Antibody mutations against receptor-type tyrosine-protein phosphatase beta

Target, a fibronectin type-III domain of the human protein: PASVSHLRGSNRNTTDSLWFNWSPASGDFDFYELILYNPNGTKKENWKDKDLTEWRFQGLVPGRKYVLWVVTHSGDLSNKVTAESRTA

Starting antibody Fv, numbered sequentially along each chain: VH: QVQLVQSGAEVKKPGSSVKVSCKASGYTFDEYEISWVRQAPGQGLEYLGIILPLPGFTNYNEKFKGRVTITADKSTSTAYMELSSLRSEDTAVYYCARTAPGLFPSKDNDFVWGQGTMVTVSS VL: DVVMTQSPLSLPVTLGQPASISCRSSQSLDKYYGPYSLYWFQQRPGQSPRRLIYKASSRASGVPDRFSGSGSGTDFTLKISRVEAEDVGVYYCMQKGQNSLTFGQGTKLEIK

Predicted starting complex, target first:
């Protein structure tokens, strides 16, 4: 499957949230898996409907860098893209 | 072909440190995590920790927190595990494994294991 | 904090006969993506572990169809329909959590 495009993150002037948005993956696929890595090595995982183009992560630590992996899944096949963003 | 090649066996004294390397090939290094697992003689598998090579985020089994440090070097596609303050019960084979990020494994992409590195701690 | 408990820990089997290994989690895995987090590994004598089953029931590439996995919730099973000499080794179940890997104790399969 294709990965999403234009993945970018923003804190929108908040200290405890990050918004990530993207353009949909081209072609057919089943769903997205979102994996947010915290700076201390723990991670949060979610899965989302293929129509989603944005997600807000809440409860984050101020002033810290986070890495998001957005994985497109089609059966047992997958593709990914990553982006970083920092809370205020 | 995905391959993980680990450094050679080591004999260490109690109180010292050991650093095991794990060189990856056949895939894009920053697309996967590297997990570290050990196996004492005659015993089962025990998780030590994990690294996402870029940007180097790590997570450790609480049992080993404070003694284990996992790092990665993208330029050489190599992960490292260092265990300090060695004791005799740290004698084990240490494995690296490539693990897929997330909970949705693919048929061929999760849990490719290195050959193991024997670390013997004896006085 | 999920604990994985295997039984039996030792499994002598006659060649050509079936074998069955049980793995029980301390909490239902339904809350943790169910069977997707459950793996089985084979470790032949002197070798690294090898993935046999992922997603509780899917065979990895190159794994013979005599191996099958099943289960949900807290109870999972690995079955070998007819044991061959090459199947000697230790079998581990493992739960992949968000921040950890948790292995069962292992089941040593031997030919009697």
């Amino acid at each position: 499957p294709a990965s999403v495009s234009h993945l970018r993150g923003s804190n929108r002037n908040t200290t405890d949230s990050l918004w990530f948005n993207w353009s949909p993956a081209s072609g057919d696929f089943d769903f997205y898996e979102l994996i947010l890595y915290n700076p201390n090595g723990t991670k949060k995982e979610n899965w989302k409907d293929k129509d989603l183009t944005e997600w807000r992560f809440q409860g984050l630590v101020p002033g810290r860098k986070y890495v998001l992996w957005v994985v497109t899944h089609s059966g047992d096949l997958s593709n990914k893209v990553t982006a970083e963003s920092r809370t205020a | 072909q995905v391959q993980l090649v680990q450094s050679g066996a080591e004999v260490k004294k109690p109180g010292s440190s050991v650093k095991v390397s794990c060189k990856a090939s056949g895939y894009t290094f920053d697309e996967y995590e590297i997990s570290w697992v050990r196996q004492a003689p005659g015993q089962g598998l025990e998780y030590l920790g994990i690294i996402l090579p870029l940007p180097g985020f790590t997570n450790y089994n609480e049992k080993f927190k404070g003694r284990v440090t996992i790092t990665a070097d993208k330029s050489t596609s190599t992960a490292y595990m260092e265990l300090s303050s060695l004791r005799s019960e740290d004698t084990a084979v240490y494995y690296c494994a490539r693990t897929a990020p997330g909970l949705f494994p693919s048929k061929d992409n999760d849990f490719v294991w290195g050959q193991g590195t024997m670390v013997t701690v004896s006085s | 904090d999920v604990v994985m408990t295997q039984s039996p820990l030792s499994l002598p089997v006659t060649l050509g006969q079936p074998a069955s290994i049980s793995c029980r989690s301390s909490q239902s895995l339904d809350k943790y993506y169910g069977p997707y987090s459950l793996y089985w590994f084979q470790q032949r004598p002197g070798q690294s572990p090898r993935r046999l089953i992922y997603k509780a029931s899917s065979r990895a590439s190159g794994v013979p169809d005599r191996f099958s996995g099943s289960g949900s919730g807290t109870d999972f099973t690995l079955k070998i329909s007819r044991v061959e000499a090459e199947d000697v080794g230790v079998y581990y179940c493992m739960q992949k959590g968000q921040n950890s890997l948790t292995f069962g104790q292992g089941t040593k399969l031997e030919i009697k």

All structures and binding outcomes here are computed predictions, not laboratory measurements.

1. Q: VH Glu33 hydrogen-bonds to target Tyr37 and salt-bridges target Lys43, VH Leu52 rests against target Tyr37 and Trp69, and VH Gly102 grazes the surface. Would VH E33K+L52I+G102L give a stronger or weaker predicted binder?
A: Much weaker, with no reliable binding pose. Charge reversal beside target Lys43 or crowding at VH 102 could be responsible.

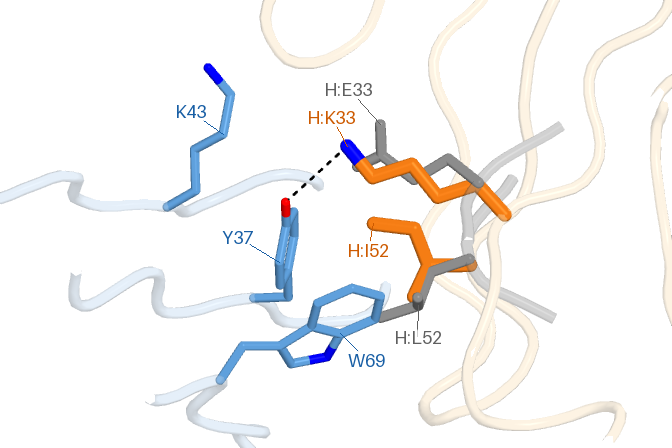
VH L52I+E33K near target Tyr37, Lys43 and Trp69, with old side chains gray, new ones orange and target residues blue. Each close-up shows one of several predicted models, with close polar atoms joined by dashes; the text goes by what most predictions agree on, which may be fewer bonds.

2. Q: VH Asn59 and Ser106 lightly touch target Gly41 and Asp76, respectively. Is the VH N59S+S106K candidate predicted to bind more tightly than the baseline?
A: No, it is essentially unchanged, and the baseline stays. Both replacements only skim the target, which may explain the tolerance, although VH Glu33 loses its hydrogen bond to target Tyr37.

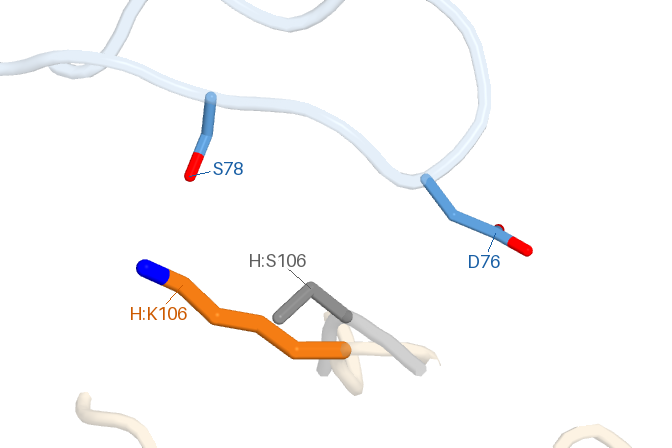
VH S106K near target Asp76 and Ser78.

3. Q: VH Leu52 contacts target Tyr37 and Trp69, while VH Asp30 and Thr58 make only glancing contacts. Does VH D30N+L52K+T58V leave computed binding increased, decreased or unchanged?
A: Greatly decreased, and the pose is uncertain. A charge against the aromatic patch is a plausible cause, but it is not isolated.

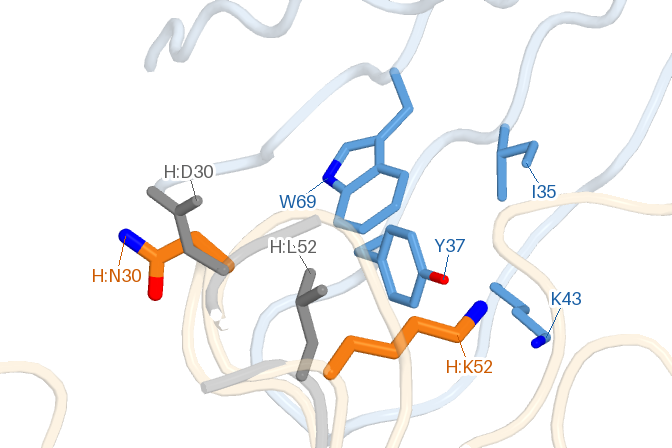
VH L52K+D30N overlaid on the baseline pose, near target Tyr37 and Trp69.

4. Q: VH Glu33 bonds with target Tyr37 and Lys43, and VH Pro101 leans on target Trp69. What does VH E33L+P101T do to predicted affinity?
A: Reduces it, leaving no dependable pose. Leucine cannot form the salt bridge, and threonine may loosen CDR-H3.

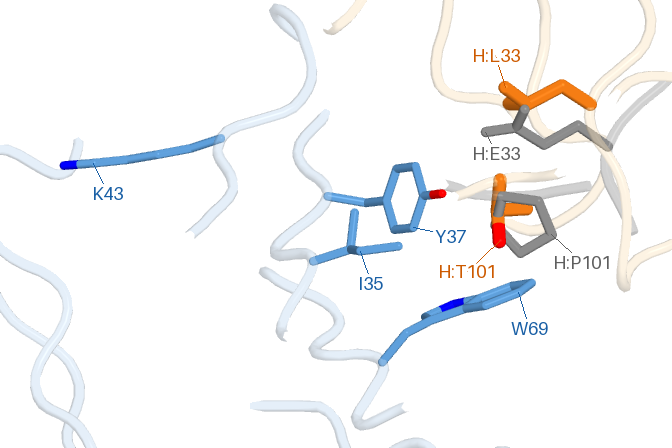
VH P101T+E33L near target Tyr37, Lys43 and Trp69.

5. Q: VH Phe104 nestles among target Phe31, Glu33, Trp47 and His73. VL Tyr54 hydrogen-bonds to target Asp76, and VL Asn99 contacts target Thr42. Assess whether VH F104V + VL Y54N+N99Y damages modelled binding.
A: It does, and the complex is poorly defined. Shortening two aromatics may remove contacts, or the larger VL residue 99 may fit badly.

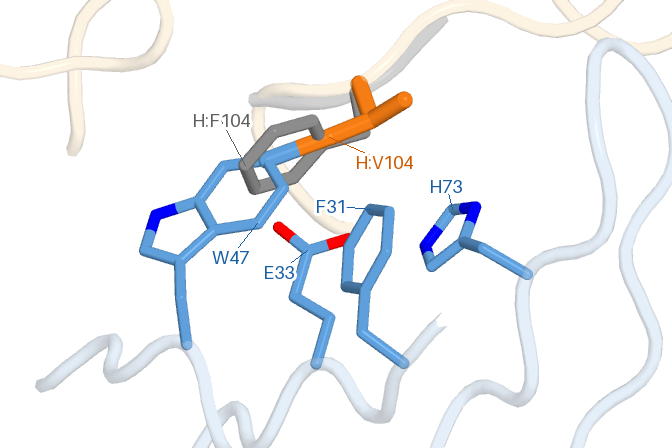
VH F104V near target Phe31, Trp47 and His73.

6. Q: VH Glu33 engages target Tyr37 and Lys43, while VH Gly102 skims target Glu33, Ile35, Lys43 and Glu45. Which way does predicted binding move with VH E33Y+G102P?
A: Downward, without a trustworthy pose. Tyrosine lacks the negative charge, and proline may forbid a backbone shape that glycine allows.

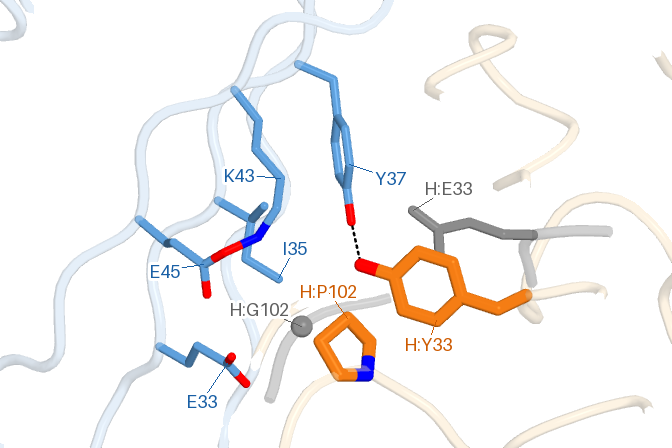
VH G102P+E33Y near target Ile35, Tyr37 and Lys43.

7. Q: In CDR-H3, VH Pro101 meets target Trp69, VH Gly102 grazes the surface, and VH Phe104 contacts the patch around target Phe31. Would VH P101Y+G102I+F104L make a stronger or weaker predicted binder?
A: Much weaker. No clear pose emerges, but the reshaped loop probably no longer fits.

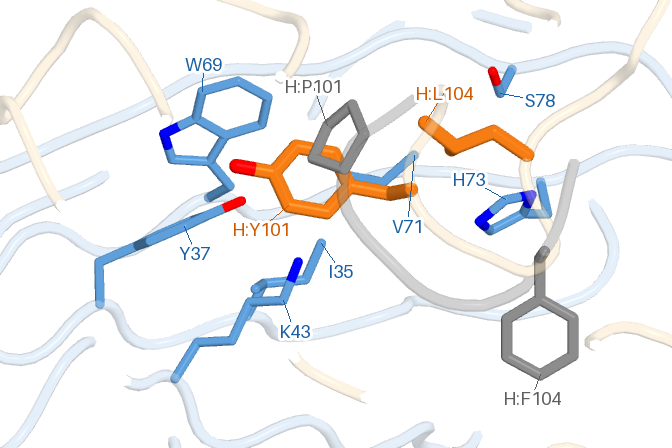
VH P101Y+F104L overlaid on the baseline pose, near target Tyr37, Trp69 and His73.

8. Q: VH Phe57 covers target Tyr37, Asn38, Pro39 and Val67, and VL Gln98 contacts target Glu45. Is VH F57I + VL Q98E expected to tighten binding?
A: No, it is comparable, so neither mutation is kept. The isoleucine retains target Tyr37 and Val67, while the glutamate sits near like-charged target Glu45. New contacts from VL Tyr33 and Tyr36 to target Trp47 may offset that repulsion.

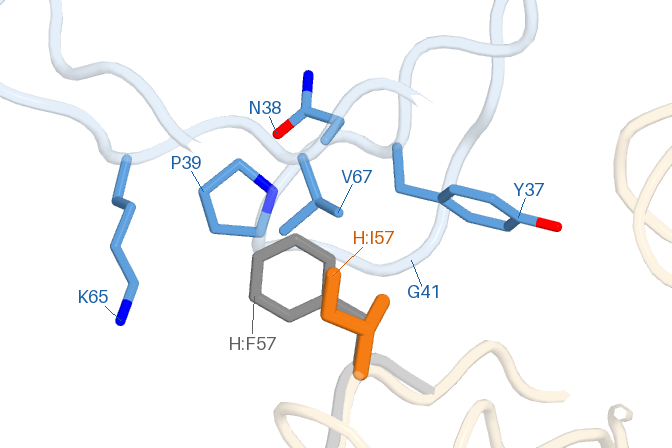
VH F57I near target Tyr37, Pro39 and Val67.

9. Q: The backbone of VH Leu103 hydrogen-bonds to target Glu33. Classify computed binding after VH L103F as increased, decreased or unchanged.
A: Unchanged, and the baseline stays. Phenylalanine keeps the backbone bond, which may explain why it is tolerated. Its added contact with target Glu45 brings no evident benefit.

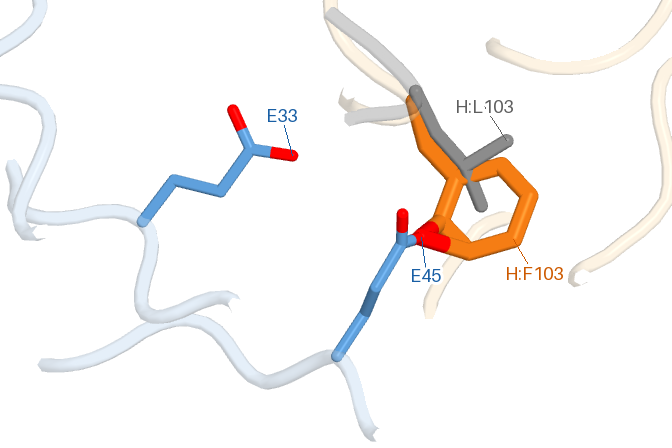
VH L103F near target Glu33 and Glu45.

10. Q: VL Asn99, in CDR-L3, lies against target Thr42. What does VL N99W do to predicted affinity?
A: Reduces it. The pose becomes unreliable, so the reason is uncertain, but tryptophan is probably too bulky for this site.

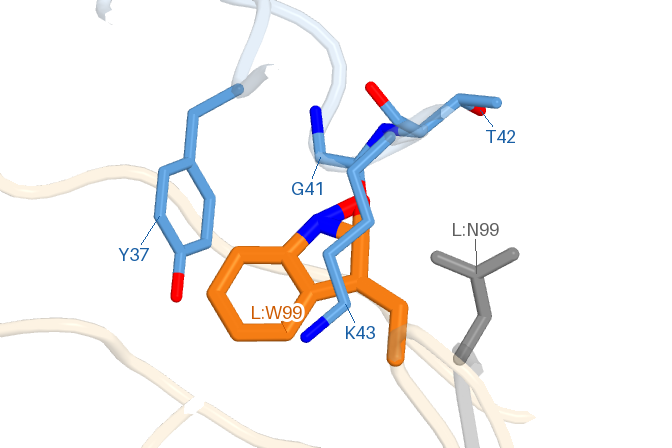
VL N99W near target Gly41, Thr42 and Lys43.

11. Q: VH Thr58 brushes target Asn40 and Gly41, VH Ala100 has no consistent contact, and the VH Leu103 backbone bonds to target Glu33. Assess whether VH T58A+A100D+L103N damages modelled binding.
A: It doesn't; predicted binding improves, and this candidate becomes the baseline. VH Asp100 salt-bridges target Lys80, VH Asn103 adds a hydrogen bond to target Glu45, and VH Ala58 stays peripheral. VH Asn59 and Pro101 also gain hydrogen bonds. The new charge pair is a plausible contributor, though no mutation is isolated.

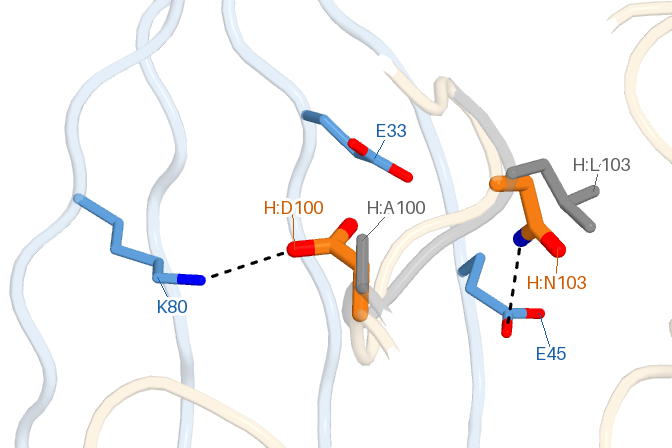
VH L103N+A100D near target Glu33, Glu45 and Lys80.

12. Q: VH Pro55 presses on target Lys65 and Val67, and VH Asn103 hydrogen-bonds to target Glu33 and Glu45. Which way does predicted binding move with VH P55A+N103L?
A: Sharply upward, giving a new baseline. VH Leu103 keeps the backbone bond and rests against target Glu45. VH Ala55 makes little contact, but VH Glu31, Leu52 and Leu54 now reach target Trp69, Val67 and Thr82, respectively. Removing proline may let CDR-H2 settle better.

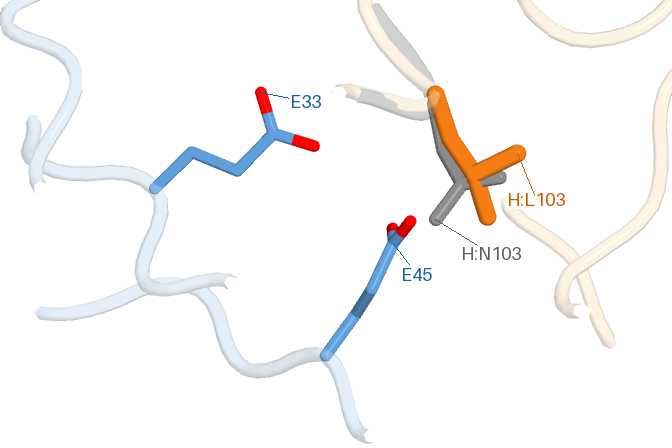
VH N103L near target Glu33 and Glu45.

13. Q: VH Leu103 contacts target Glu45 and bonds through its backbone to target Glu33. Would VH L103N alone give a stronger or weaker predicted binder?
A: Neither, so leucine stays. Asparagine trades packing for a hydrogen bond to target Glu45, apparently an even exchange. This points to VH P55A as the source of the previous gain.

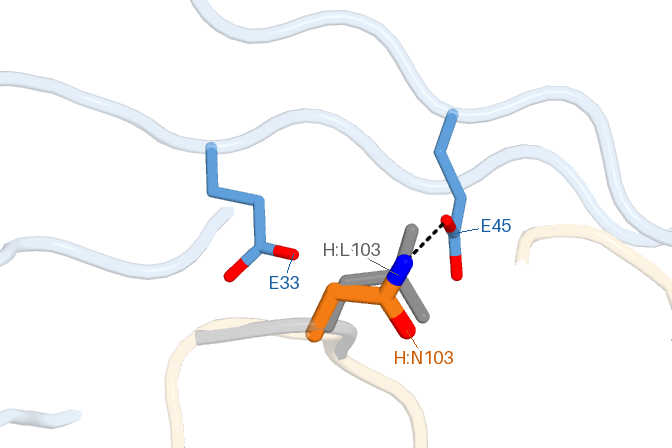
VH L103N near target Glu33 and Glu45.

14. Q: VL Gln98 now only grazes target Lys43, Lys44 and Glu45. Is the VL Q98E candidate predicted to bind more tightly than the baseline?
A: Yes, much more tightly, and it becomes the baseline. The glutamate lies against target Lys44 and hydrogen-bonds to the target Glu45 backbone, while VL Lys31 and Tyr33 gain contacts with target Trp47 and Phe31, respectively. The nearby lysines probably favor an acid. Candidate 8 includes this mutation without benefit, so the surrounding sequence seems to matter.

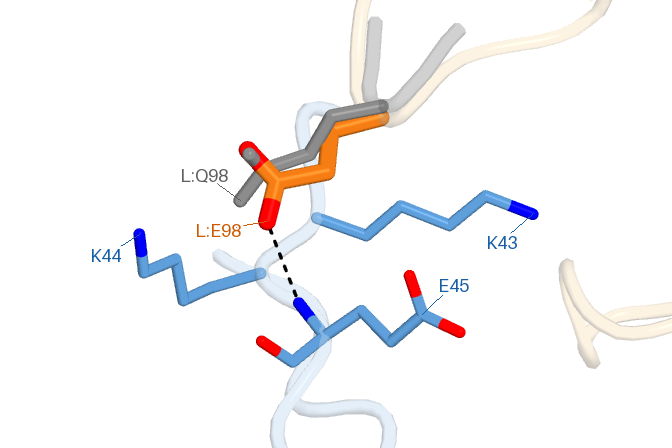
VL Q98E near target Lys43, Lys44 and Glu45.

15. Q: VH Leu103 now fits against target Ile35, Lys43 and Glu45. Classify computed binding after VH L103W as increased, decreased or unchanged.
A: Greatly decreased. Tryptophan still engages target Glu33 and Glu45 but loses Ile35 and Lys43, and VH Phe104 loses its backbone bond to target Glu33. Since earlier baselines tolerate phenylalanine and asparagine, the larger ring system probably displaces the loop.

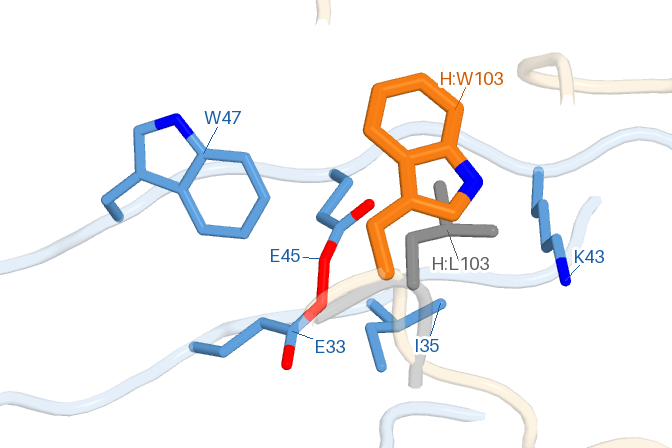
VH L103W near target Glu33, Ile35, Lys43 and Glu45.

16. Q: In CDR-H2, VH Leu54 contacts target Thr82, and VH Ala58 skims target Asn40 and Gly41. What does VH L54W+A58S do to predicted affinity?
A: Reduces it greatly. Tryptophan turns to target Tyr37 and Trp69, and distant contacts disappear, including VH Leu103 with target Lys43. Serine remains peripheral, so a shift forced by tryptophan is the likelier, though unproven, cause.

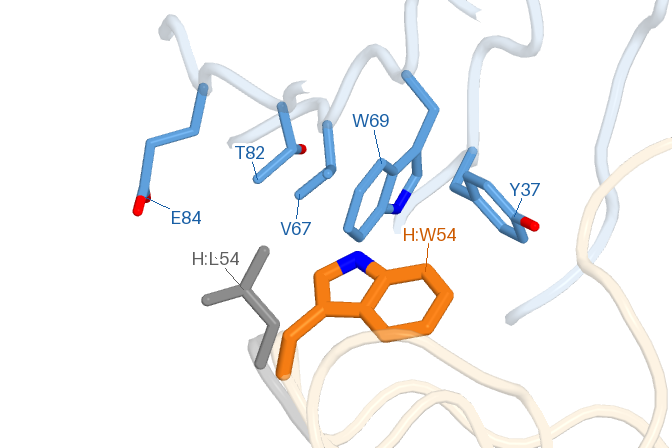
VH L54W near target Tyr37, Trp69 and Thr82.

17. Q: VH Phe104 sits against target Phe31 and His73, and VH Ala58 brushes target Asn40 and Gly41. Assess whether VH A58T+F104R damages modelled binding.
A: It does, severely. Arginine contacts target Phe31, Glu33 and Trp47 but gives up His73, and VH Asn109 loses its bond to target Ser78. Threonine's slight contacts match alanine's, suggesting that the lost aromatic ring matters more.

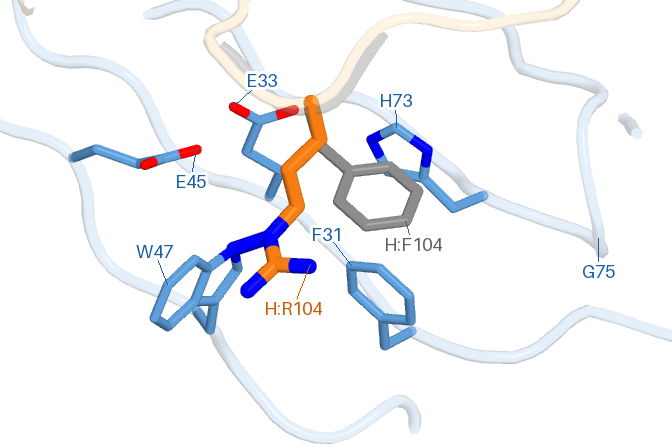
VH F104R near target Phe31, Glu33, Trp47 and His73.

18. Q: VL Tyr36, in CDR-L1, lies against target Glu45 and Trp47 and hydrogen-bonds to both. Which way does predicted binding move with VL Y36E?
A: Downward. Glutamate makes no lasting contact, and VL Lys31 and Tyr33 lose target Trp47 and Phe31, respectively. The missing ring and repulsion from target Glu45 probably both contribute.

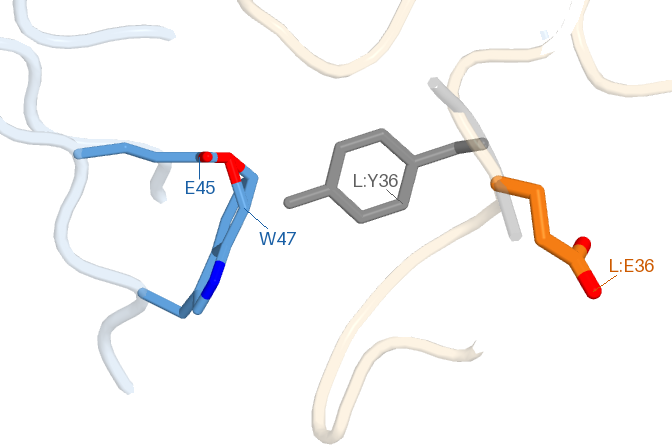
VL Y36E near target Glu45 and Trp47.

The best design is candidate 14, carrying VH P55A+T58A+A100D + VL Q98E and predicted to bind far better than the start: VH: QVQLVQSGAEVKKPGSSVKVSCKASGYTFDEYEISWVRQAPGQGLEYLGIILPLAGFANYNEKFKGRVTITADKSTSTAYMELSSLRSEDTAVYYCARTDPGLFPSKDNDFVWGQGTMVTVSS VL: DVVMTQSPLSLPVTLGQPASISCRSSQSLDKYYGPYSLYWFQQRPGQSPRRLIYKASSRASGVPDRFSGSGSGTDFTLKISRVEAEDVGVYYCMQKGENSLTFGQGTKLEIK

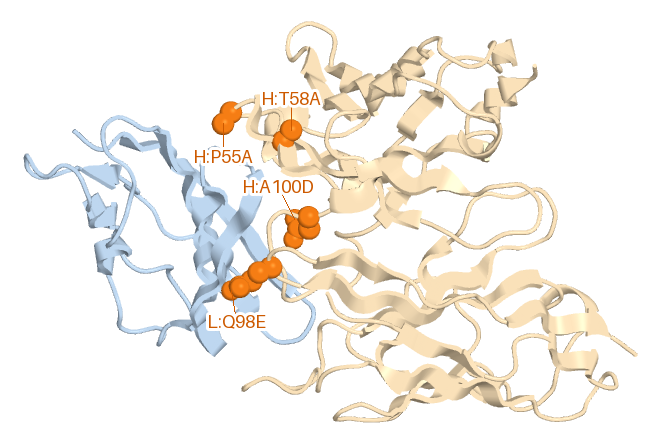
The final complex, with the target pale blue, the binder pale orange and side chains that differ from the start as orange spheres.

The predictions favor acids facing the target's lysines: VH Glu33 at Lys43, VH Asp100 at Lys80 and, in a suitable background, VL Glu98 at Lys44. VL Tyr54 and Lys55 supply a hydrogen bond and an opposite charge for target Asp76.

They also favor nonpolar cover for the target's aromatics. VH Leu52, Phe57 and Pro101 share the patch of target Tyr37, Val67 and Trp69. Rings suit VH 104, against target Phe31 and His73, and VL 36, against target Trp47. Alanine appears preferable to proline at VH 55, while VH 103 bonds through its backbone and accepts leucine or asparagine.

The clearest things to avoid are tryptophan at VH 103 or VL 99 and glutamate at VL 36. Combined mutations also argue, less directly, against enlarging VH Leu54, placing positive charge at VH 52 or 104, and replacing VH Glu33 or Gly102.